The target is an SRPBCC family protein: MRNLAEETILLPISIKKVYSLLSNLKNYKKLLKKHTKEWKFDGDVCSFIYDGSTFTQLKMYENKLNEKIVVGTFGNNSVDFDMELLFFDLGKEGTNFKMIIKADMNPIMASMASSAMEELQKHFIQGLKKELGLPSEEEKK

The starting binder is a nanobody, numbered sequentially along its chain: QVQLVESGGGLVQAEGSLRLSCLVSGDVPNIYRMGWYRQAPGKQREFVARIDNNDDTDYADSVRGRFTISKDNSKKTLYLQMGSLQPEDTAVYYCRLHSDDSYWGQGTQVTVSS

A model of the two together, with the target as the first chain:
Amino acid sequence: MRNLAEETILLPISIKKVYSLLSNLKNYKKLLKKHTKEWKFDGDVCSFIYDGSTFTQLKMYENKLNEKIVVGTFGNNSVDFDMELLFFDLGKEGTNFKMIIKADMNPIMASMASSAMEELQKHFIQGLKKELGLPSEEEKK
Amino acid sequence: QVQLVESGGGLVQAEGSLRLSCLVSGDVPNIYRMGWYRQAPGKQREFVARIDNNDDTDYADSVRGRFTISKDNSKKTLYLQMGSLQPEDTAVYYCRLHSDDSYWGQGTQVTVSS
């Protein structure tokens, strides 16, 4: 499995609030609203159309309180990947949040897919900051 | 030291059946799903079936309705029951554990003759 995209950010928000937001798949619709449509939810599975045409279906496979979340593809997807969300408590400084997108593909395919996964990660993080009431790159313009 | 040992592959006639097994030796922390993948000659490795800790299953469209994934946690064994086999199912089949690290078996050959 290869890391297609990896980002670490400091969020001046308590770890409890950041984790609570991300531990519920229903909140992911809000994070990706500008880039997705046709959301459906069934228990711990969600589905949507990404970027106008790509059907994506995700399931939360691991959920460790204030520590780690694993969300990965479920069913038939164009790309098969896992997202690891890692949370580190910085006390008064907030939360160190790390997001890793992993896929099992050869080096050539991984190189071709990394740009798309980095863009997905960028959209996710921008949405996360907006939902937490923080400045995002879009708001800075 | 974690090892995954596949067995149950072989030569079978079209429309036949096989049952693959994957024995997990050693302790693997934080497994969140397990699965089978296959690689045919000249093709990339592809997903076949997955099962998670809640026993929810997931299949590639090409095998849905013909293959059944299962596990026995007490025996530390993952299974793939393959029915209605066709020549296009010919491949090396690999078992995989999804955890903090990714673990793969060495593979078992399945050959389906017409």
């Amino acid at each position: 499995m290869r890391n297609l995209a990896e980002e670490t950010i400091l969020l001046p928000i308590s770890i409890k609030k950041v984790y609570s937001l991300l531990s519920n798949l229903k909140n992911y619709k809000k994070l990706l609203k500008k880039h997705t449509k046709e959301w459906k939810f069934d228990g711990d599975v969600c589905s949507f159309i990404y970027d106008g045409s790509t059907f994506t279906q995700l399931k939360m496979y691991e959920n460790k309180l204030n520590e780690k979340i694993v969300v990965g593809t479920f069913g038939n997807n164009s790309v098969d990947f896992d997202m690891e969300l890692l949370f580190f408590d910085l006390g008064k400084e907030g939360t160190n949040f790390k997001m890793i997108i992993k896929a099992d593909m050869n080096p050539i395919m991984a190189s071709m897919a990394s740009s798309a996964m980095e863009e997905l990660q960028k959209h996710f993080i921008q949405g996360l900051k907006k939902e937490l009431g923080l400045p995002s790159e879009e708001e800075k313009k | 030291q974690v090892q995954l040992v596949e067995s149950g592959g072989g030569l079978v006639q079209a429309e036949g059946s096989l049952r693959l097994s994957c024995l997990v030796s050693g302790d693997v922390p934080n497994i969140y799903r397990m699965g089978w993948y296959r690689q045919a000659p000249g093709k990339q490795r592809e997903f076949v079936a997955r099962i998670d800790n809640n026993d929810d299953t997931d299949y590639a469209d090409s095998v849905r309705g013909r293959f059944t994934i299962s596990k026995d946690n007490s025996k530390k064994t993952l299974y793939l029951q393959m029915g209605s086999l066709q020549p296009e199912d010919t491949a090396v089949y690999y078992c995989r554990l999804h955890s903090d690290d990714s673990y793969w078996g060495q593979g078992t050959q399945v050959t389906v003759s017409s």

All structures and binding effects described here are predictions from computer models, not measurements.

## Trial 1

The binder's Y32, in CDR1, rests against target Y61 and V70 and hydrogen-bonds to target D82. What does Y32A do?

It is expected to hurt, and the starting design remains the baseline. The variant cannot be placed reliably, probably because alanine leaves bare the surface that the ring covered.

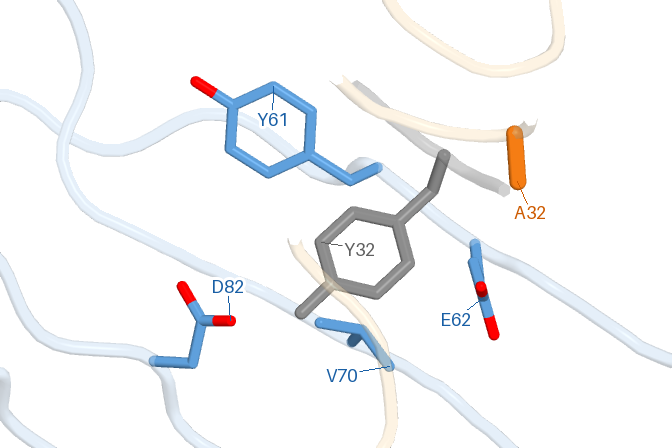
Y32A near target Y61, V70 and D82, with the old side chain gray, the new one orange and target residues blue. Here and below, any dashes link polar atoms that lie close in one sampled model; only those that persist from model to model count as bonds in the text.

## Trial 2

In CDR2, D56 pairs with target K59 near D44, T57 grazes target F74, and D58 touches target F74 and G75. How do D56N, T57N and D58R fare alongside Y32F?

Together they are expected to hurt badly. No dependable pose emerges, and the blame cannot be divided among the four.

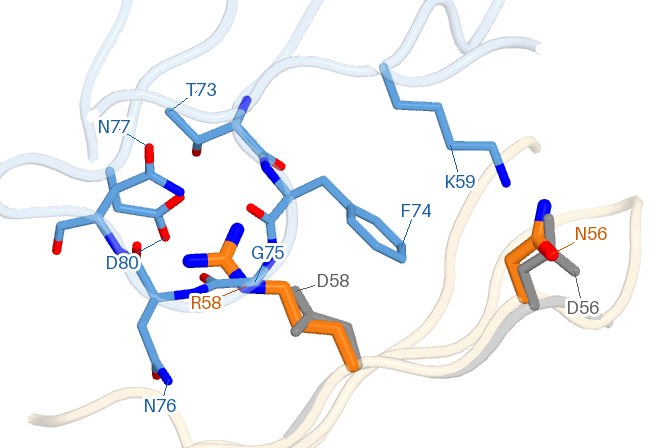
D58R and D56N overlaid on the earlier pose, near target K59, F74 and G75.

## Trial 3

D58 lies against target F74 and hydrogen-bonds to the backbone of target G75. What if D58N removes its charge?

This is expected to help and becomes the baseline. N58 sits against target G75, whose backbone now bonds to binder R50. Y32 switches its hydrogen bond from target D82 to E62, while binder N30 and D61 lose theirs. A neutral amide may suit this acidic surface better.

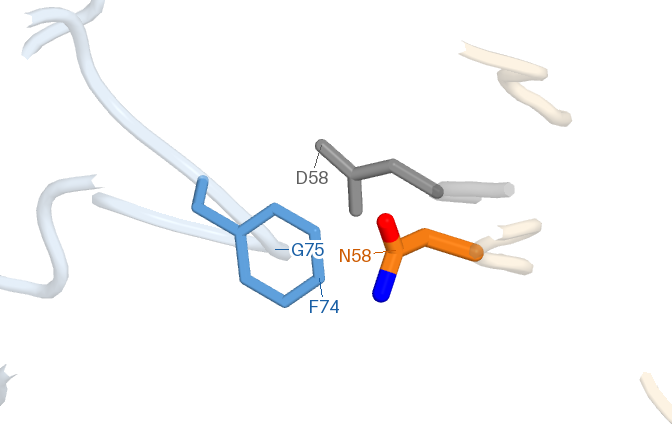
D58N beside target F74 and G75.

## Trial 4

P29 has no steady partner, N30 brushes target E62, N58 meets target G75, and H98 touches target M1 and hydrogen-bonds to D82. What comes of P29D, N30S, N58D and H98Q?

The set is expected to hurt greatly, leaving the binding geometry uncertain. Undoing the previous gain plausibly contributes, though the other mutations may too.

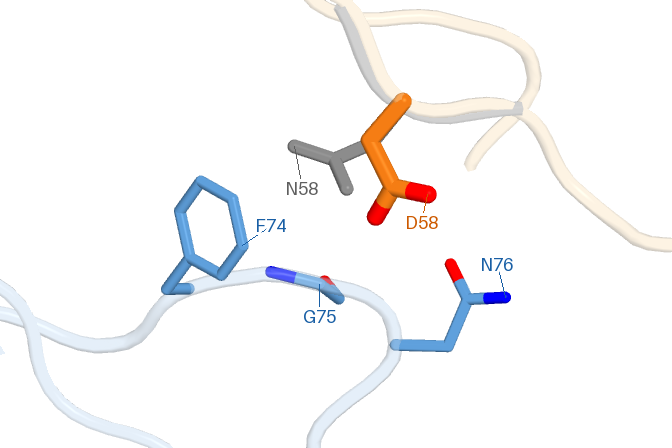
N58D overlaid on the earlier pose, near target F74, G75 and N76.

## Trial 5

N54 hydrogen-bonds to target K59, and D100, in CDR3, pairs with target K68 close to the acidic E62 and E84. With N30 and H98 still by target E62 and D82, what follows from N30I, N54L, H98R and D100S?

They are expected to help, and all four enter the baseline. I30 leans on target E62, and L54 on target D44 and K59. R98 forms salt bridges with target D80 and D82, binder R33 also reaches D80, and S100 keeps a backbone hydrogen bond to target K102. Better charge matching is a likely reason, although no mutation is tested alone.

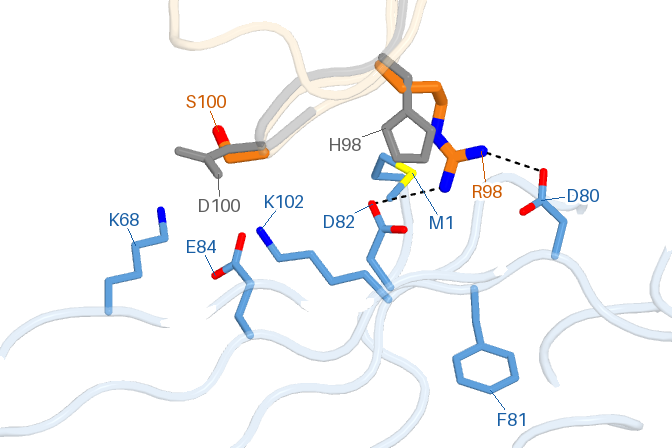
D100S and H98R among target K68, D80, D82, E84 and K102.

## Trial 6

D101, in CDR3, only skims target M1. Does D101T matter?

Little change is expected, so the baseline keeps D101. Threonine makes the same faint contact, suggesting that the charge here counts for little.

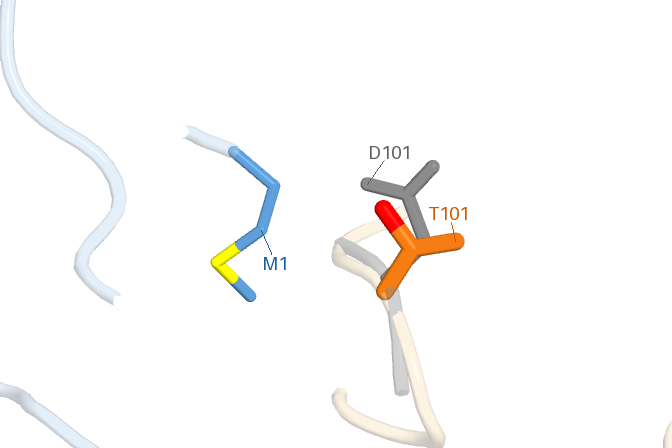
D101T beside target M1.

## Trial 7

Y32 covers target Y61, E62 and V70. In CDR2, R50 bonds to target G75, L54 meets target D44 and K59, and N58 touches target F74. What happens with Y32S, R50P, L54E and N58L?

These are expected to hurt severely, and no trustworthy pose results. Possible causes include the lost ring, a proline straining the backbone and an acid facing target D44.

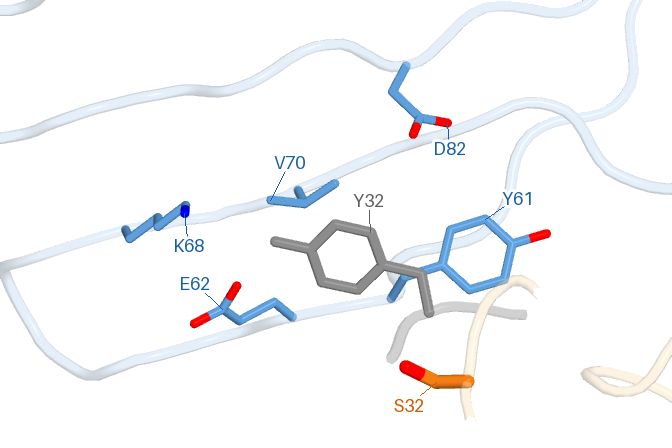
Y32S overlaid on the earlier pose, near target Y61, E62 and V70.

## Trial 8

I30, in CDR1, rests on target E62. What does trimming one carbon with I30V do?

Predicted binding stays about level, and I30 is retained. Valine still reaches target E62, so the extra carbon seems dispensable, although binder S102 loses contact with target M1.

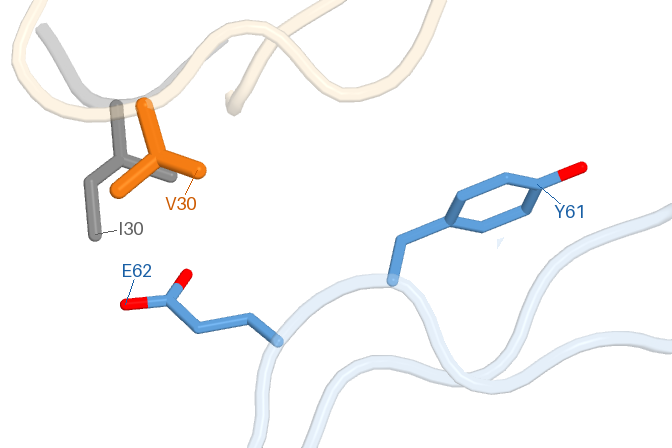
I30V beside target Y61 and E62.

## Trial 9

N53, in CDR2, hydrogen-bonds to the backbone of target Y61. How does N53D, a swap of similar shape, fare?

It is expected to hurt sharply, with no reliable placement of the binder. Aspartate lacks the amide's hydrogen-bond donor and brings negative charge near target E62, either of which could explain the loss.

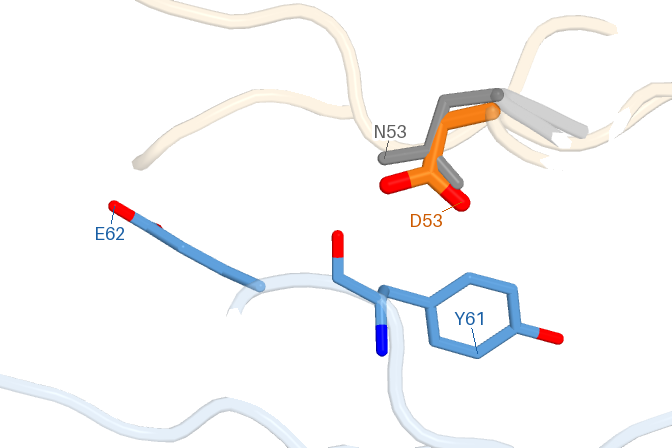
N53D overlaid on the earlier pose, near target Y61 and E62.

## Trial 10

Y32 lies across target Y61, E62 and V70 and hydrogen-bonds to E62. What does a positive charge bring through Y32R?

The mutation is expected to hurt. R32 keeps those neighbors and forms salt bridges with target E62, D82 and E84, but it approaches target K68, and binder R33 loses its bridge to target D80. The added ion pairs apparently cannot make up for these costs and the missing ring.

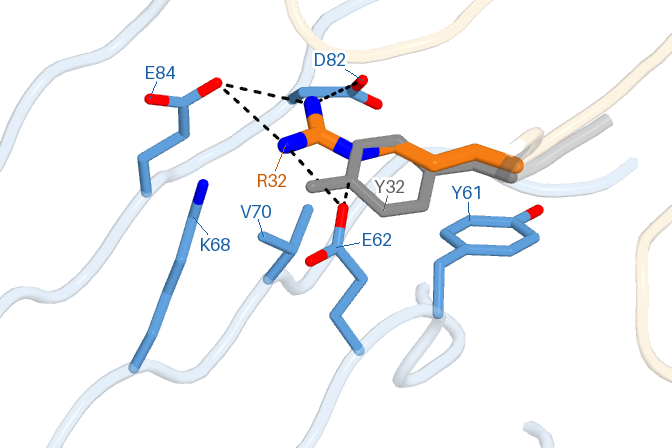
Y32R among target Y61, E62, K68, V70, D82 and E84.

## Trial 11

D56 forms a salt bridge with target K59 and touches target F74. What if D56G removes the side chain?

Doing so is expected to help, and G56 joins the baseline. It scarcely reaches either partner, but binder N58 gains a hydrogen bond to the backbone of target G75. Glycine may let CDR2 settle more comfortably, though the contacts do not fully explain the gain.

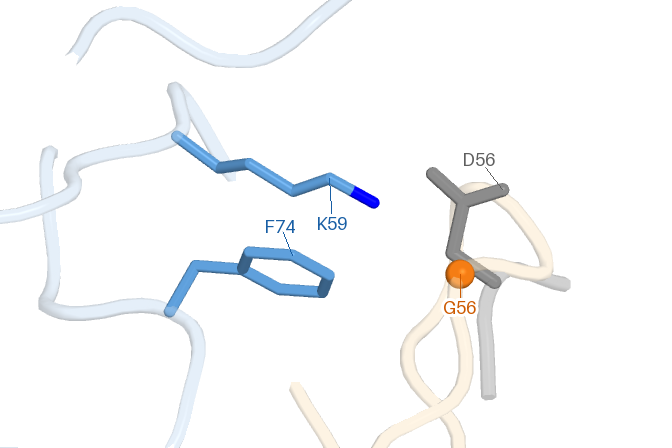
D56G beside target K59 and F74.

## Trial 12

R33 rests on target Y61 and pairs with target D80 and D82, while L54, T57 and D101 meet target D44, F74 and M1, respectively. Where do R33I, L54D, T57H and D101S lead?

The combination is expected to hurt a great deal and yields no clear pose. Losing the arginine's salt bridges and setting an acid beside target D44 are both suspects.

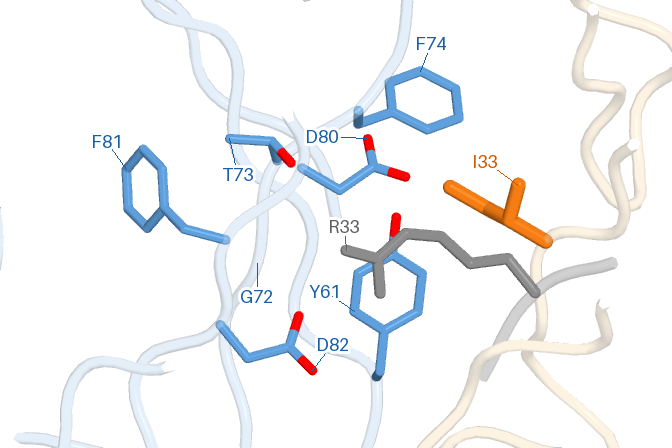
R33I near target Y61, D80 and D82.

## Trial 13

Y32 and R33 flank target Y61, N53 bonds to its backbone, and S100 bonds to target K102. What about Y32D, R33E, N53M and S100M?

They are expected to hurt heavily, and the contacts cannot be read with confidence. The new acids may be repelled by target E62, D80 and D82, though their effect is not isolated.

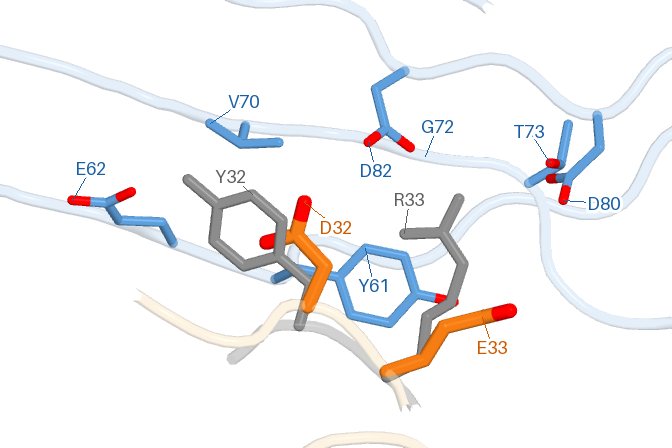
R33E and Y32D overlaid on the earlier pose, near target Y61, E62, D80 and D82.

## Trial 14

S100 hydrogen-bonds to target K102. Does dropping its hydroxyl with S100A make a difference?

Essentially none is expected, and serine stays. Alanine keeps the bond, which runs through the binder's backbone, and that probably explains the tolerance.

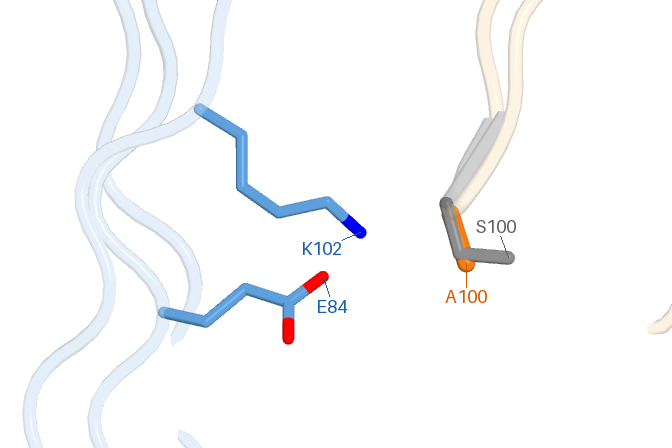
S100A beside target E84 and K102.

## Trial 15

Y32 sits on target Y61 and V70, L54 touches target D44, G56 grazes target K59 and F74, and R98 pairs with target D80 and D82. How do Y32Q, L54F, G56R and R98K turn out?

This group is expected to hurt markedly, with no settled pose. The missing tyrosine and a positive charge near target K59 may each play a part.

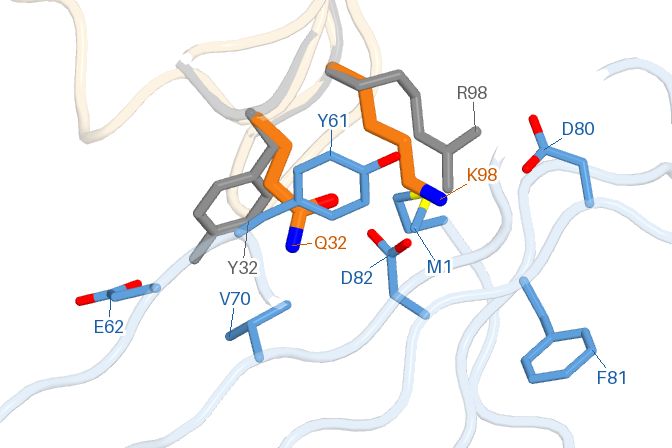
Y32Q and R98K overlaid on the earlier pose, near target Y61, V70, D80 and D82.

## Trial 16

Y32 again starts on target Y61, D52 pairs with target K59, N58 lies along target F74 and G75, and S102 touches target M1 and D104. What results from Y32N, D52Q, N58K and S102I?

The four are expected to hurt substantially, and no convincing arrangement is found. Disturbing contacts in all three CDRs at once is the likely cause.

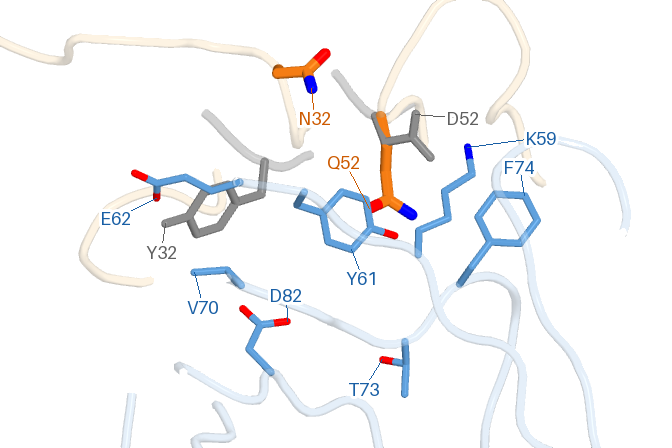
Y32N and D52Q overlaid on the earlier pose, near target K59, Y61 and V70.

## The resulting design

The best design carries N30I, N54L, D56G, D58N, H98R and D100S, and is predicted to bind far better than the start, with a confidently modelled interface: QVQLVESGGGLVQAEGSLRLSCLVSGDVPIIYRMGWYRQAPGKQREFVARIDNLDGTNYADSVRGRFTISKDNSKKTLYLQMGSLQPEDTAVYYCRLRSSDSYWGQGTQVTVSS

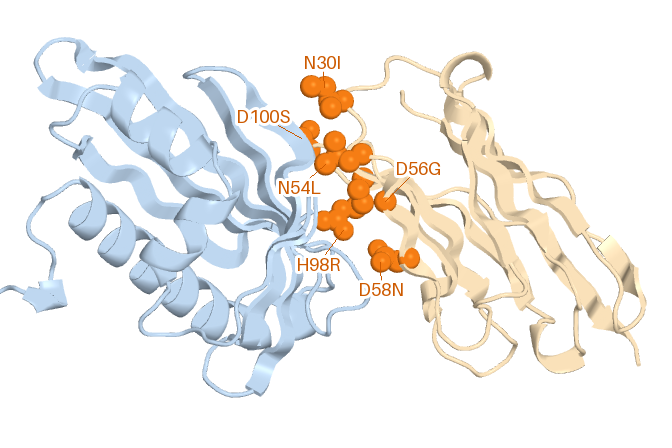
The final complex, with the target pale blue, the binder pale orange and side chains that differ from the start as orange spheres.

The predictions favor tyrosine at binder position 32, covering target Y61 and V70 and hydrogen-bonding to E62. Arginines at 33, 96 and 98 meet the target's acidic patch of D80, D82 and D104. In CDR2, the favored design pairs D52 with target K59, has glycine at 56, and reaches the target backbone through R50 and neutral amides at 53 and 58.

There is more latitude at 30 (isoleucine or valine), 100 (serine or alanine) and 101 (aspartate or threonine). The predictions argue against swapping Y32 for a small or positive side chain, and against aspartate at 53, 56 or 58. Acids at 32, 33 and 54 also look risky, though they appear only alongside other mutations. On this surface, a salt bridge alone is no assurance of better predicted binding.